# Mutating a nanobody against small ubiquitin-related modifier

The target was small ubiquitin-related modifier (SUMO) from flowering plants (Mesangiospermae).

Target sequence: MSASGVTQQHEEDKKPNDQSAHINLKVKGQDGNEVFFRIKRSTQLKKLMNAYCDRQSVEMNSIAFLFDGRRLRGDQTPDELEMEDGDEIDAMLHQTGGARTLT

Starting nanobody, numbered sequentially along the chain: DVQLVESGGGLVQAGGSLGLSCAASGTITRDNTMGWYRQAPGKQREMVATSTYGGTTDYADSAKGRFTISRDNAKNTVYLQMNSLKPEDTAVYYCNYETKLPGLGYLMYWGQGTQVTVSS

Computed backbone of the complex, before any changes:
Amino acid sequence: MSASGVTQQHEEDKKPNDQSAHINLKVKGQDGNEVFFRIKRSTQLKKLMNAYCDRQSVEMNSIAFLFDGRRLRGDQTPDELEMEDGDEIDAMLHQTGGARTLT
Amino acid sequence: DVQLVESGGGLVQAGGSLGLSCAASGTITRDNTMGWYRQAPGKQREMVATSTYGGTTDYADSAKGRFTISRDNAKNTVYLQMNSLKPEDTAVYYCNYETKLPGLGYLMYWGQGTQVTVSS
């Protein structure tokens, strides 16, 4: 394995070496705006949630992410949720005050 | 955010040529891949041609030898020259912008599309 003259490897972009198929997911906000991600099925969704919130310039705790009407947790992955290519995640802005007690 | 505006579509006779243009604006990174996809009615959207920021190109088999992708990085614009057009090339052509998000994957943007119609 030689590194001379070769400065980098892009294995996460390449097909079989990352062992996880990539999946296309759409995140749809309440205003109808759509953000498209292509991620590994093994990626924790907190990374997607963070990227979405950074783009929208909102706090992470101000957004509820829903899949099939159920709230997502950041430690979950597309594989665990059995997401399919083209699946949609809804991003819902919480009420003012952010934290509300739900019992 | 990145906005994409396509232009150059239209009606052309078989054997003719068209040039498509797509200008990207907003938060542009130097690791992007831009390209053209097309979708005919009732069919899945398919890749036609892509170009990395550094100029590495890829073509669908149906486009090889007839279509040429190029880009002007100073204008953040990608072009598709389509020659020897066939009725089978009739579709809405969409511009795509894809950038890597380290540790996550890719973020993608799509244009609104431009209609290309090739009459026989």

All structures and binding effects described here were computed, not measured.

## Y106H

The binder with Y106H was predicted to roughly match the parent sequence, so the mutation was not kept. Tyr106, in the binder's third complementarity-determining region (CDR3), had rested against target Arg38 and shared a backbone-to-backbone hydrogen bond with it. Histidine preserved the bond but lost the packing. Elsewhere, binder Asp1 and Thr27 gained contacts with target Arg55, which may have offset the loss.

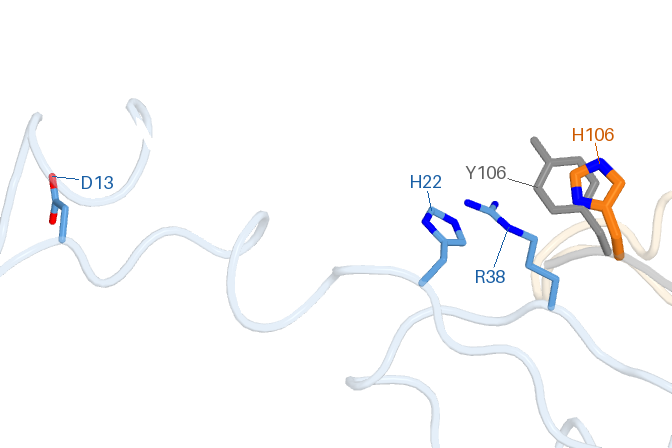
Y106H near target Asp13, His22 and Arg38, with the old side chain in gray, the new one in orange and target residues in blue. Only one of the repeated predictions is pictured each time, with dashes for its possible hydrogen bonds; the text goes by what most predictions agree on, which may be fewer bonds.

## L101D

The L101D variant's computed affinity fell far below that of the parent sequence. Leu101 in the binder's CDR3 had lain against target Phe37, whereas the variant could not be placed reliably on the target. A carboxylate is costly to remove from water and makes a poor partner for an aromatic face, which plausibly explained the decline.

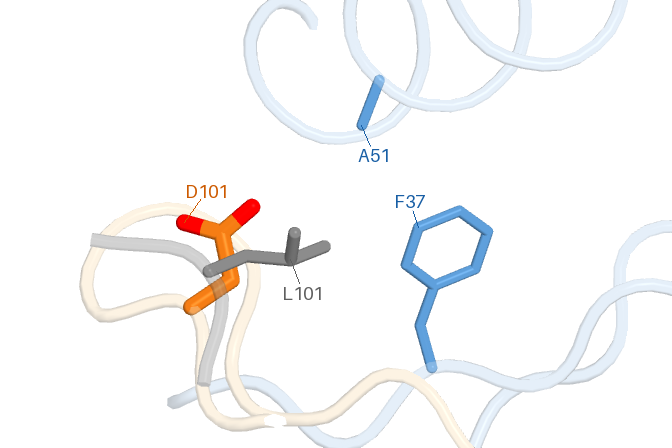
L101D overlaid on the parent's pose, with target Phe37 and Ala51.

## G103F

G103F was predicted to impair binding. The backbone of binder Gly103, in CDR3, had formed a hydrogen bond to target Lys47, but with phenylalanine no dependable binding geometry emerged. Glycine takes little room and allows backbone angles that other residues resist, so a bulky replacement may have distorted the loop.

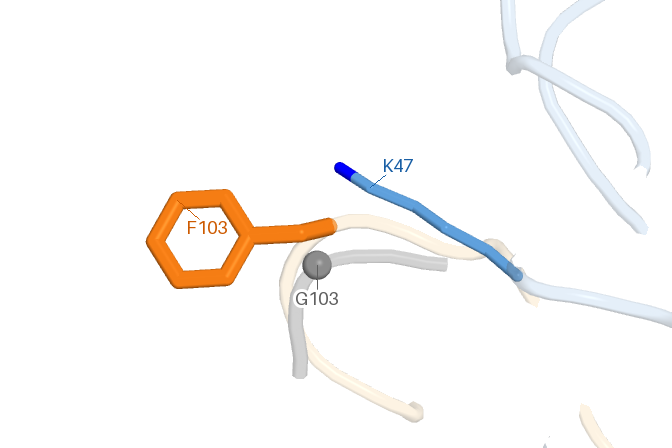
G103F superimposed on the parent's pose, beside target Lys47.

## L107F

With L107F, the modelled binder held the target far more loosely. Its CDR3 residue Leu107 had nestled against target Phe37 and Arg55, and where the phenylalanine would sit remained uncertain. Both side chains are hydrophobic, which suggested that shape mattered here: a larger, flat ring may not have fitted where leucine did.

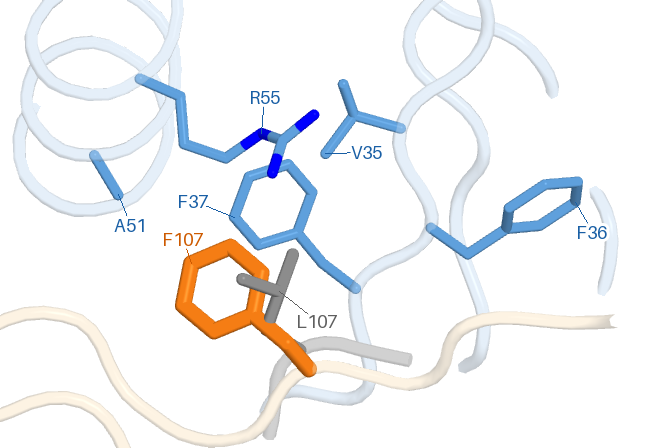
L107F laid onto the parent's pose, among target Val35, Phe36, Phe37, Ala51 and Arg55.

## E98N, L101I, G103A and L104F

The variant combining E98N, L101I, G103A and L104F, all in CDR3, was expected to bind much more weakly than the parent sequence. Binder Glu98 had formed a salt bridge with target Arg38, while binder Leu104 had sat among target Phe37, Ile39, Lys47 and Leu48, where a strand meets a helix.

The variant had no trustworthy bound arrangement. Asparagine removed the charge needed for the salt bridge, and the other mutations reshaped residues facing target Phe37 and Lys47, but their separate effects could not be distinguished.

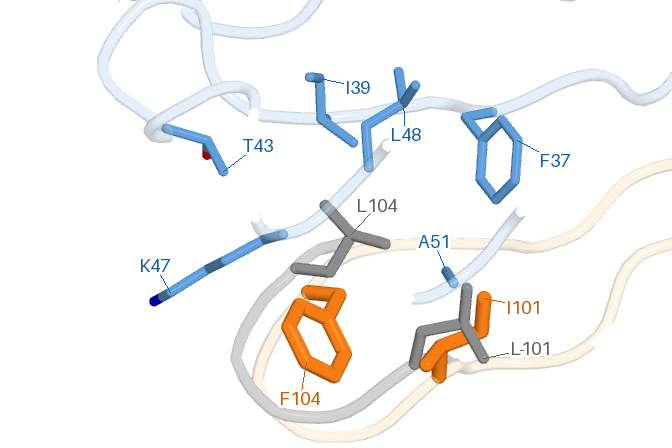
L104F and L101I with target Phe37, Ile39, Thr43, Lys47, Leu48 and Ala51.

## G103R, L104V, Y106S and Y109W

The binder with G103R, L104V, Y106S and Y109W underperformed the parent sequence in predicted binding, and its contacts could not be assigned with confidence. Binder Tyr109, also in CDR3, had hydrogen-bonded to target Arg55, and tryptophan lacks its hydroxyl. Valine and serine offered less packing surface than the residues they replaced, while arginine brought positive charge to a position that had adjoined target Lys47. Any of these could have contributed. The starting design remained the parent sequence.

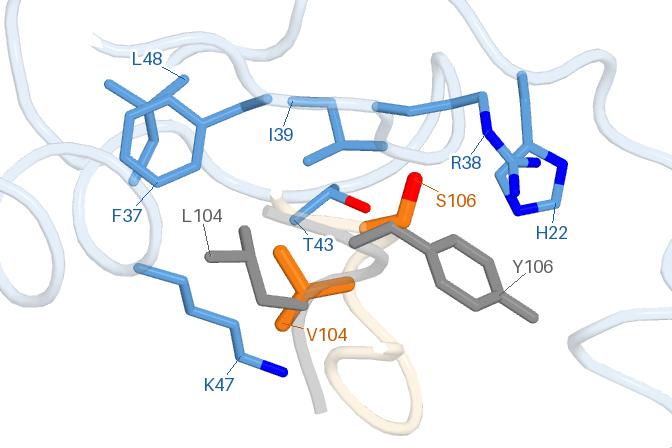
L104V and Y106S overlaid on the parent's pose, with target residues including Phe37, Arg38, Ile39, Lys47 and Leu48.

## Y106L

In silico, the Y106L variant's affinity improved over the parent sequence. Like tyrosine, leucine both packed against target Arg38 and kept the backbone hydrogen bond to it, whereas histidine had kept only the bond.

The binder also shifted on the target. Its Tyr109 gained packing against target Val35, and its Asp1 gained a backbone hydrogen bond with target Arg55 while approaching the like charge of target Asp31. Binder Glu98 lost its salt bridge to target Arg38. This mixture of gains and losses gave no single explanation for the improvement. Y106L was carried forward in the new parent sequence.

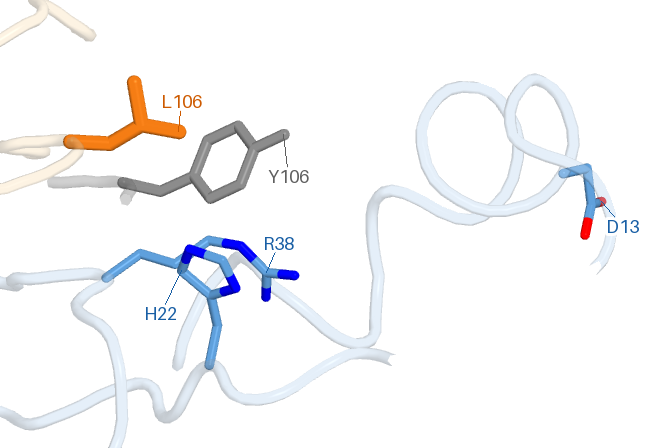
Y106L beside target Asp13, His22 and Arg38.

## E98D, G103S, L104T and L107I

Together, E98D, G103S, L104T and L107I were predicted to impair binding severely. Binder Glu98 no longer had a steady target contact in this parent, but Gly103 and Leu104 retained theirs, and Leu107 lay against target Val35, Phe37 and Arg55. No reliable placement was found for the variant. Threonine introduced a hydroxyl at a largely nonpolar site, and isoleucine moved a branch point next to the backbone. Both were plausible liabilities, though neither was tested alone.

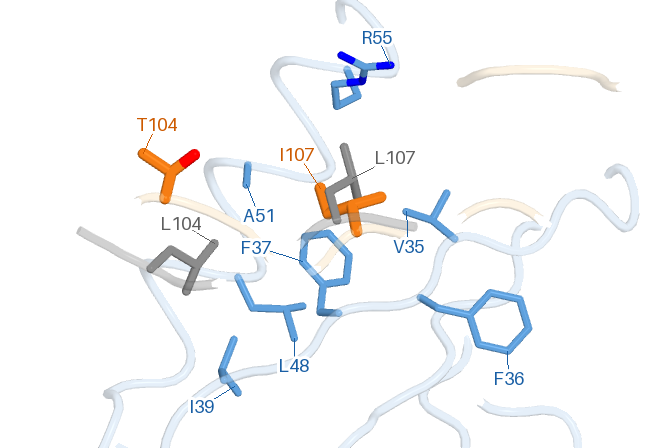
L104T and L107I superimposed on the parent's pose, with target residues including Val35, Phe37, Ile39, Leu48 and Arg55.

## M108L

On this binder, M108L loosened predicted binding and was not kept. Met108 in the binder's CDR3 had packed against target Phe36 and paired with it through a backbone hydrogen bond. Leucine did the same, although the binder shifted and its Asp1 moved away from target Asp31. Separating like charges would ordinarily help, so the contacts did not explain the decline.

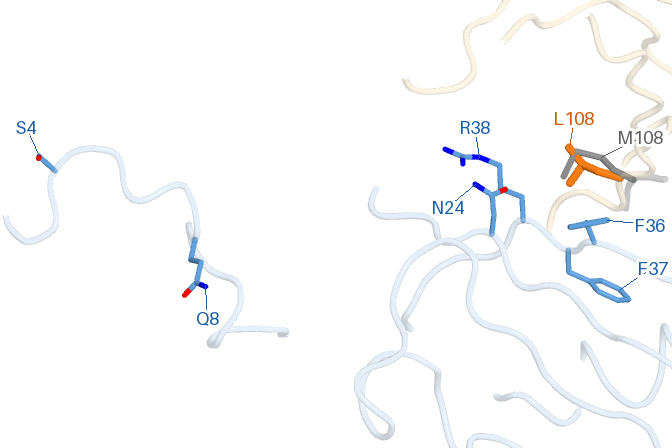
M108L with target Ser4, Gln8, Asn24, Phe36, Phe37 and Arg38.

## D58E, N96D, L106P and L107F

The variant carrying D58E, N96D, L106P and L107F was expected to bind far more loosely than the parent sequence, and its position on the target was unresolved. Binder Asp58 in CDR2 and Asn96 in CDR3 had made no lasting target contact. Proline lacks an amide hydrogen and restricts the backbone, so at position 106 it may have disrupted pairing with target Arg38. L107F had already been damaging alone in the starting design, but its share of this loss was unknown.

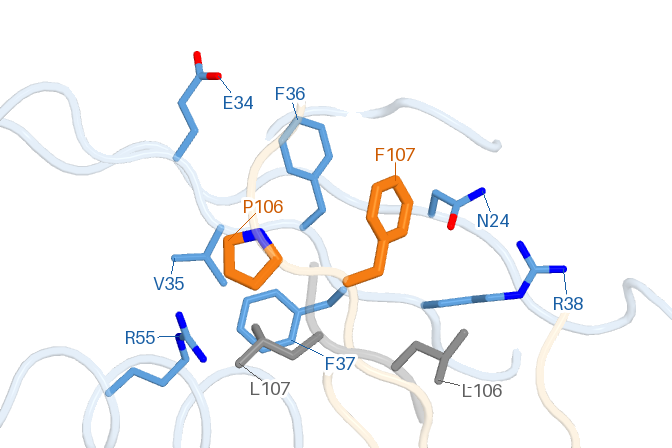
L107F and L106P with target residues including Val35, Phe36, Phe37, Arg38 and Arg55.

## L107S

The binder with L107S fell far short of the parent sequence in predicted affinity. Its Leu107 had covered target Val35, Phe37 and Arg55, while the serine variant yielded no convincing complex. A small polar side chain probably could not replace that packing. Taken with L107F, the result suggested a need for a nonpolar group of about leucine's size and shape.

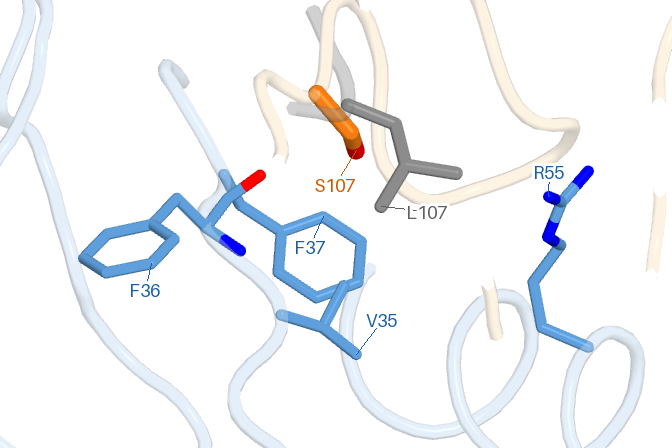
L107S laid onto the parent's pose, with target Val35, Phe36, Phe37 and Arg55.

## D58S, L104A, L106P and L107W

With D58S, L104A, L106P and L107W, computed affinity declined steeply, and the new contacts were uncertain. Although binder Asp58 had no steady partner, the three leucines had all packed against the target. Alanine may have left a gap beside target Ile39 and Leu48, proline may have strained the pairing with target Arg38, and tryptophan may have crowded target Phe37. The variant could not separate these possibilities.

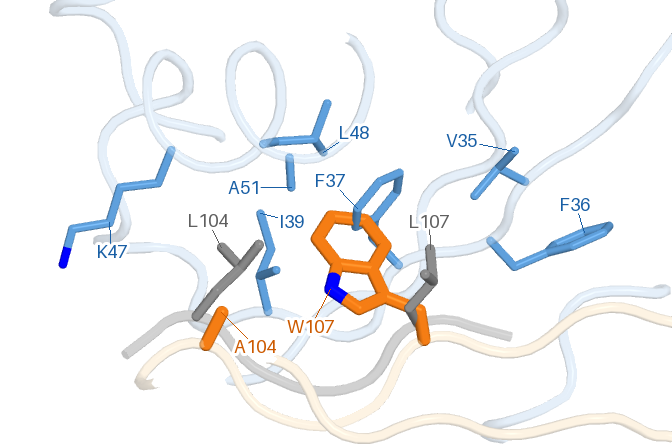
L107W and L104A overlaid on the parent's pose, with target residues including Val35, Phe37, Ile39, Lys47 and Leu48.

## G103F in the Leu106 background

In this parent sequence, G103F was predicted to weaken binding greatly. The binder changed position, and the backbone hydrogen bond from its Gly103 to target Lys47 gave way to a glancing contact from Phe103. The ring thus found little to compensate for the lost bond. Declines in both backgrounds supported the inference that this part of the loop accommodated bulk poorly.

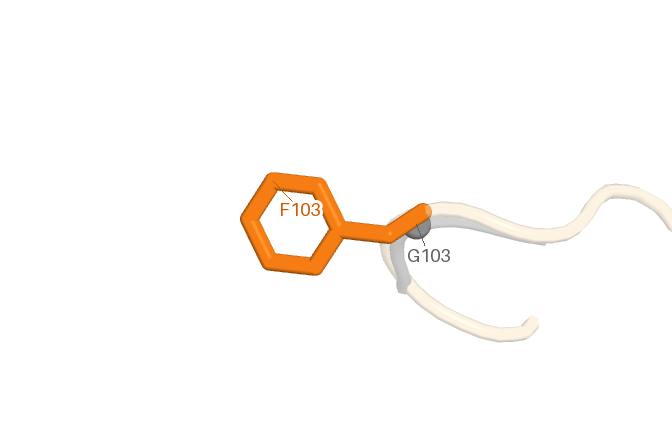
Close-up of G103F, with no target residue near enough to be drawn.

## T56R, T57I, K100P and L106Y

With T56R, T57I, K100P and L106Y, the modelled binder held the target more tightly than the parent sequence. Binder positions 56 and 57 in CDR2 and 100 in CDR3 had no persistent target contact before or after mutation. The restored Tyr106 kept the packing and backbone bond with target Arg38.

As the binder shifted, salt bridges returned between its Asp1 and target Arg55 and between its Glu98 and target Arg38, and its Met108 reached target Asn24. Binder Asp1 also left the vicinity of target Asp31, and gave up a hydrogen bond to target Asn33 and its backbone bond with Arg55.

Because L106Y merely reversed an earlier beneficial mutation, the other three probably helped indirectly as a group. Proline might have stiffened CDR3, but no variant isolated that effect. All four mutations were carried forward.

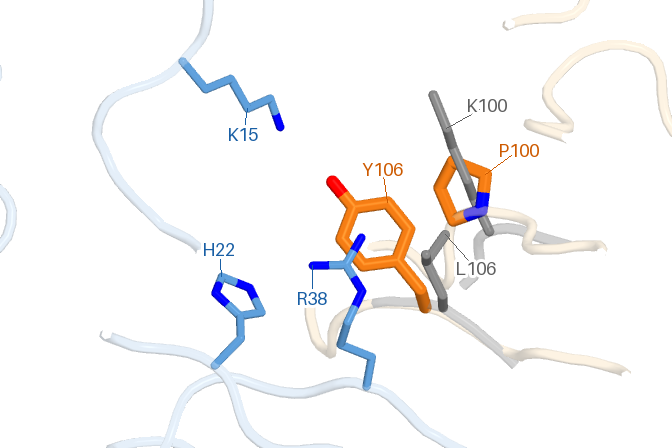
L106Y and K100P with target Lys15, His22 and Arg38.

## M108L in the Arg56, Ile57, Pro100 and Tyr106 background

Made in this background, M108L was expected to give a tighter binder than the parent sequence, and it was retained. Leucine preserved the backbone bond with target Phe36 and the packing against Phe36 and Arg38, while exchanging methionine's contact with target Asn24 for one with Phe37.

A branched, less flexible hydrophobic side chain may have suited this aromatic surface. Since the same mutation had lowered predicted affinity earlier, any such advantage apparently depended on the surrounding sequence and how it positioned the loop.

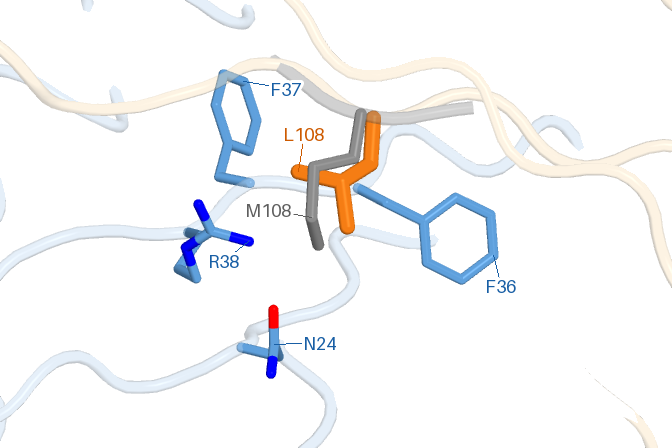
M108L among target Asn24, Phe36, Phe37 and Arg38.

## L108K

The binder with L108K was predicted to underperform the parent sequence by a wide margin and was discarded. Its Leu108 had rested on target Phe36, Phe37 and Arg38, but the lysine variant had no well-defined bound position. A positive charge was probably unfavorable on a largely hydrophobic patch bordered by arginine.

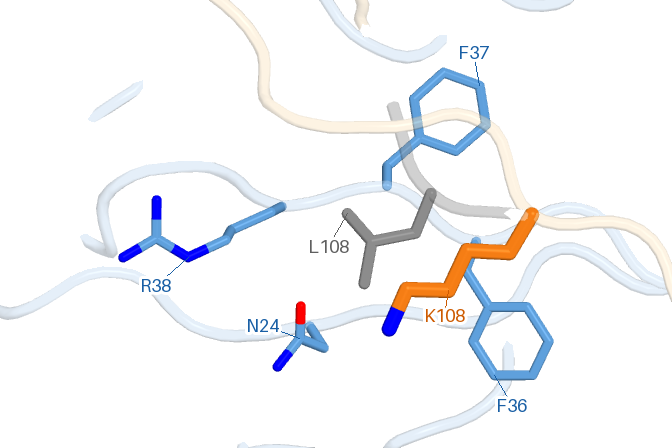
L108K with target Asn24, Phe36, Phe37 and Arg38.

## The design with T56R, T57I, K100P and M108L

The best design overall differed from the start by T56R, T57I, K100P and M108L, with position 106 back at tyrosine. Its predicted binding was far better than that of the starting nanobody, although confidence in the modelled interface was only moderate.

Final sequence: DVQLVESGGGLVQAGGSLGLSCAASGTITRDNTMGWYRQAPGKQREMVATSTYGGRIDYADSAKGRFTISRDNAKNTVYLQMNSLKPEDTAVYYCNYETPLPGLGYLLYWGQGTQVTVSS

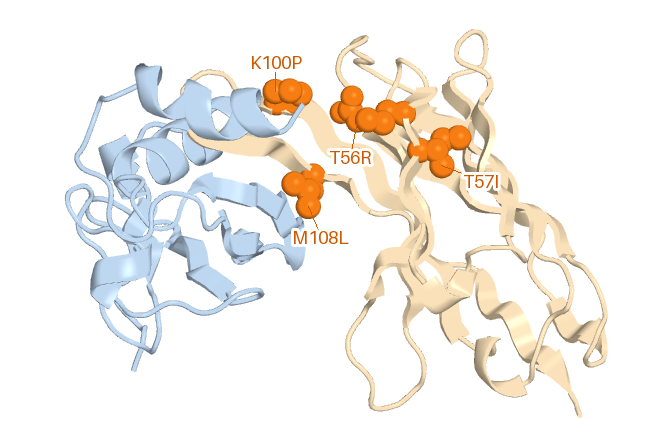
The whole final complex, with the target in pale blue, the binder in pale orange and the side chains changed by T56R, T57I, K100P and M108L as orange spheres.

## What the target wanted from a binder

The predictions favored a CDR3 running along the target strand from Phe36 to Arg38, secured by backbone hydrogen bonds from binder positions 106 and 108. Binder leucines at 101, 104 and 107 gathered around target Phe37, although the need for Leu104 was never tested alone. Position 106 accepted tyrosine, leucine or histidine, while 108 favored leucine or methionine according to context. Glycine suited position 103, beside target Lys47.

Around this core, the best model paired binder Glu98 with target Arg38, binder Asp1 and Tyr109 with target Arg55, and binder framework residue Trp110 with target Phe36. The predictions disfavored aspartate at 101, lysine at 108, phenylalanine at 103, and either a bulky ring or a small polar group at 107. Every variant that changed several contacting CDR3 residues at once also fared worse, including those with proline at 106. Overall, the predictions favored preserving the aliphatic core and backbone pairing while varying residues outside the contact surface.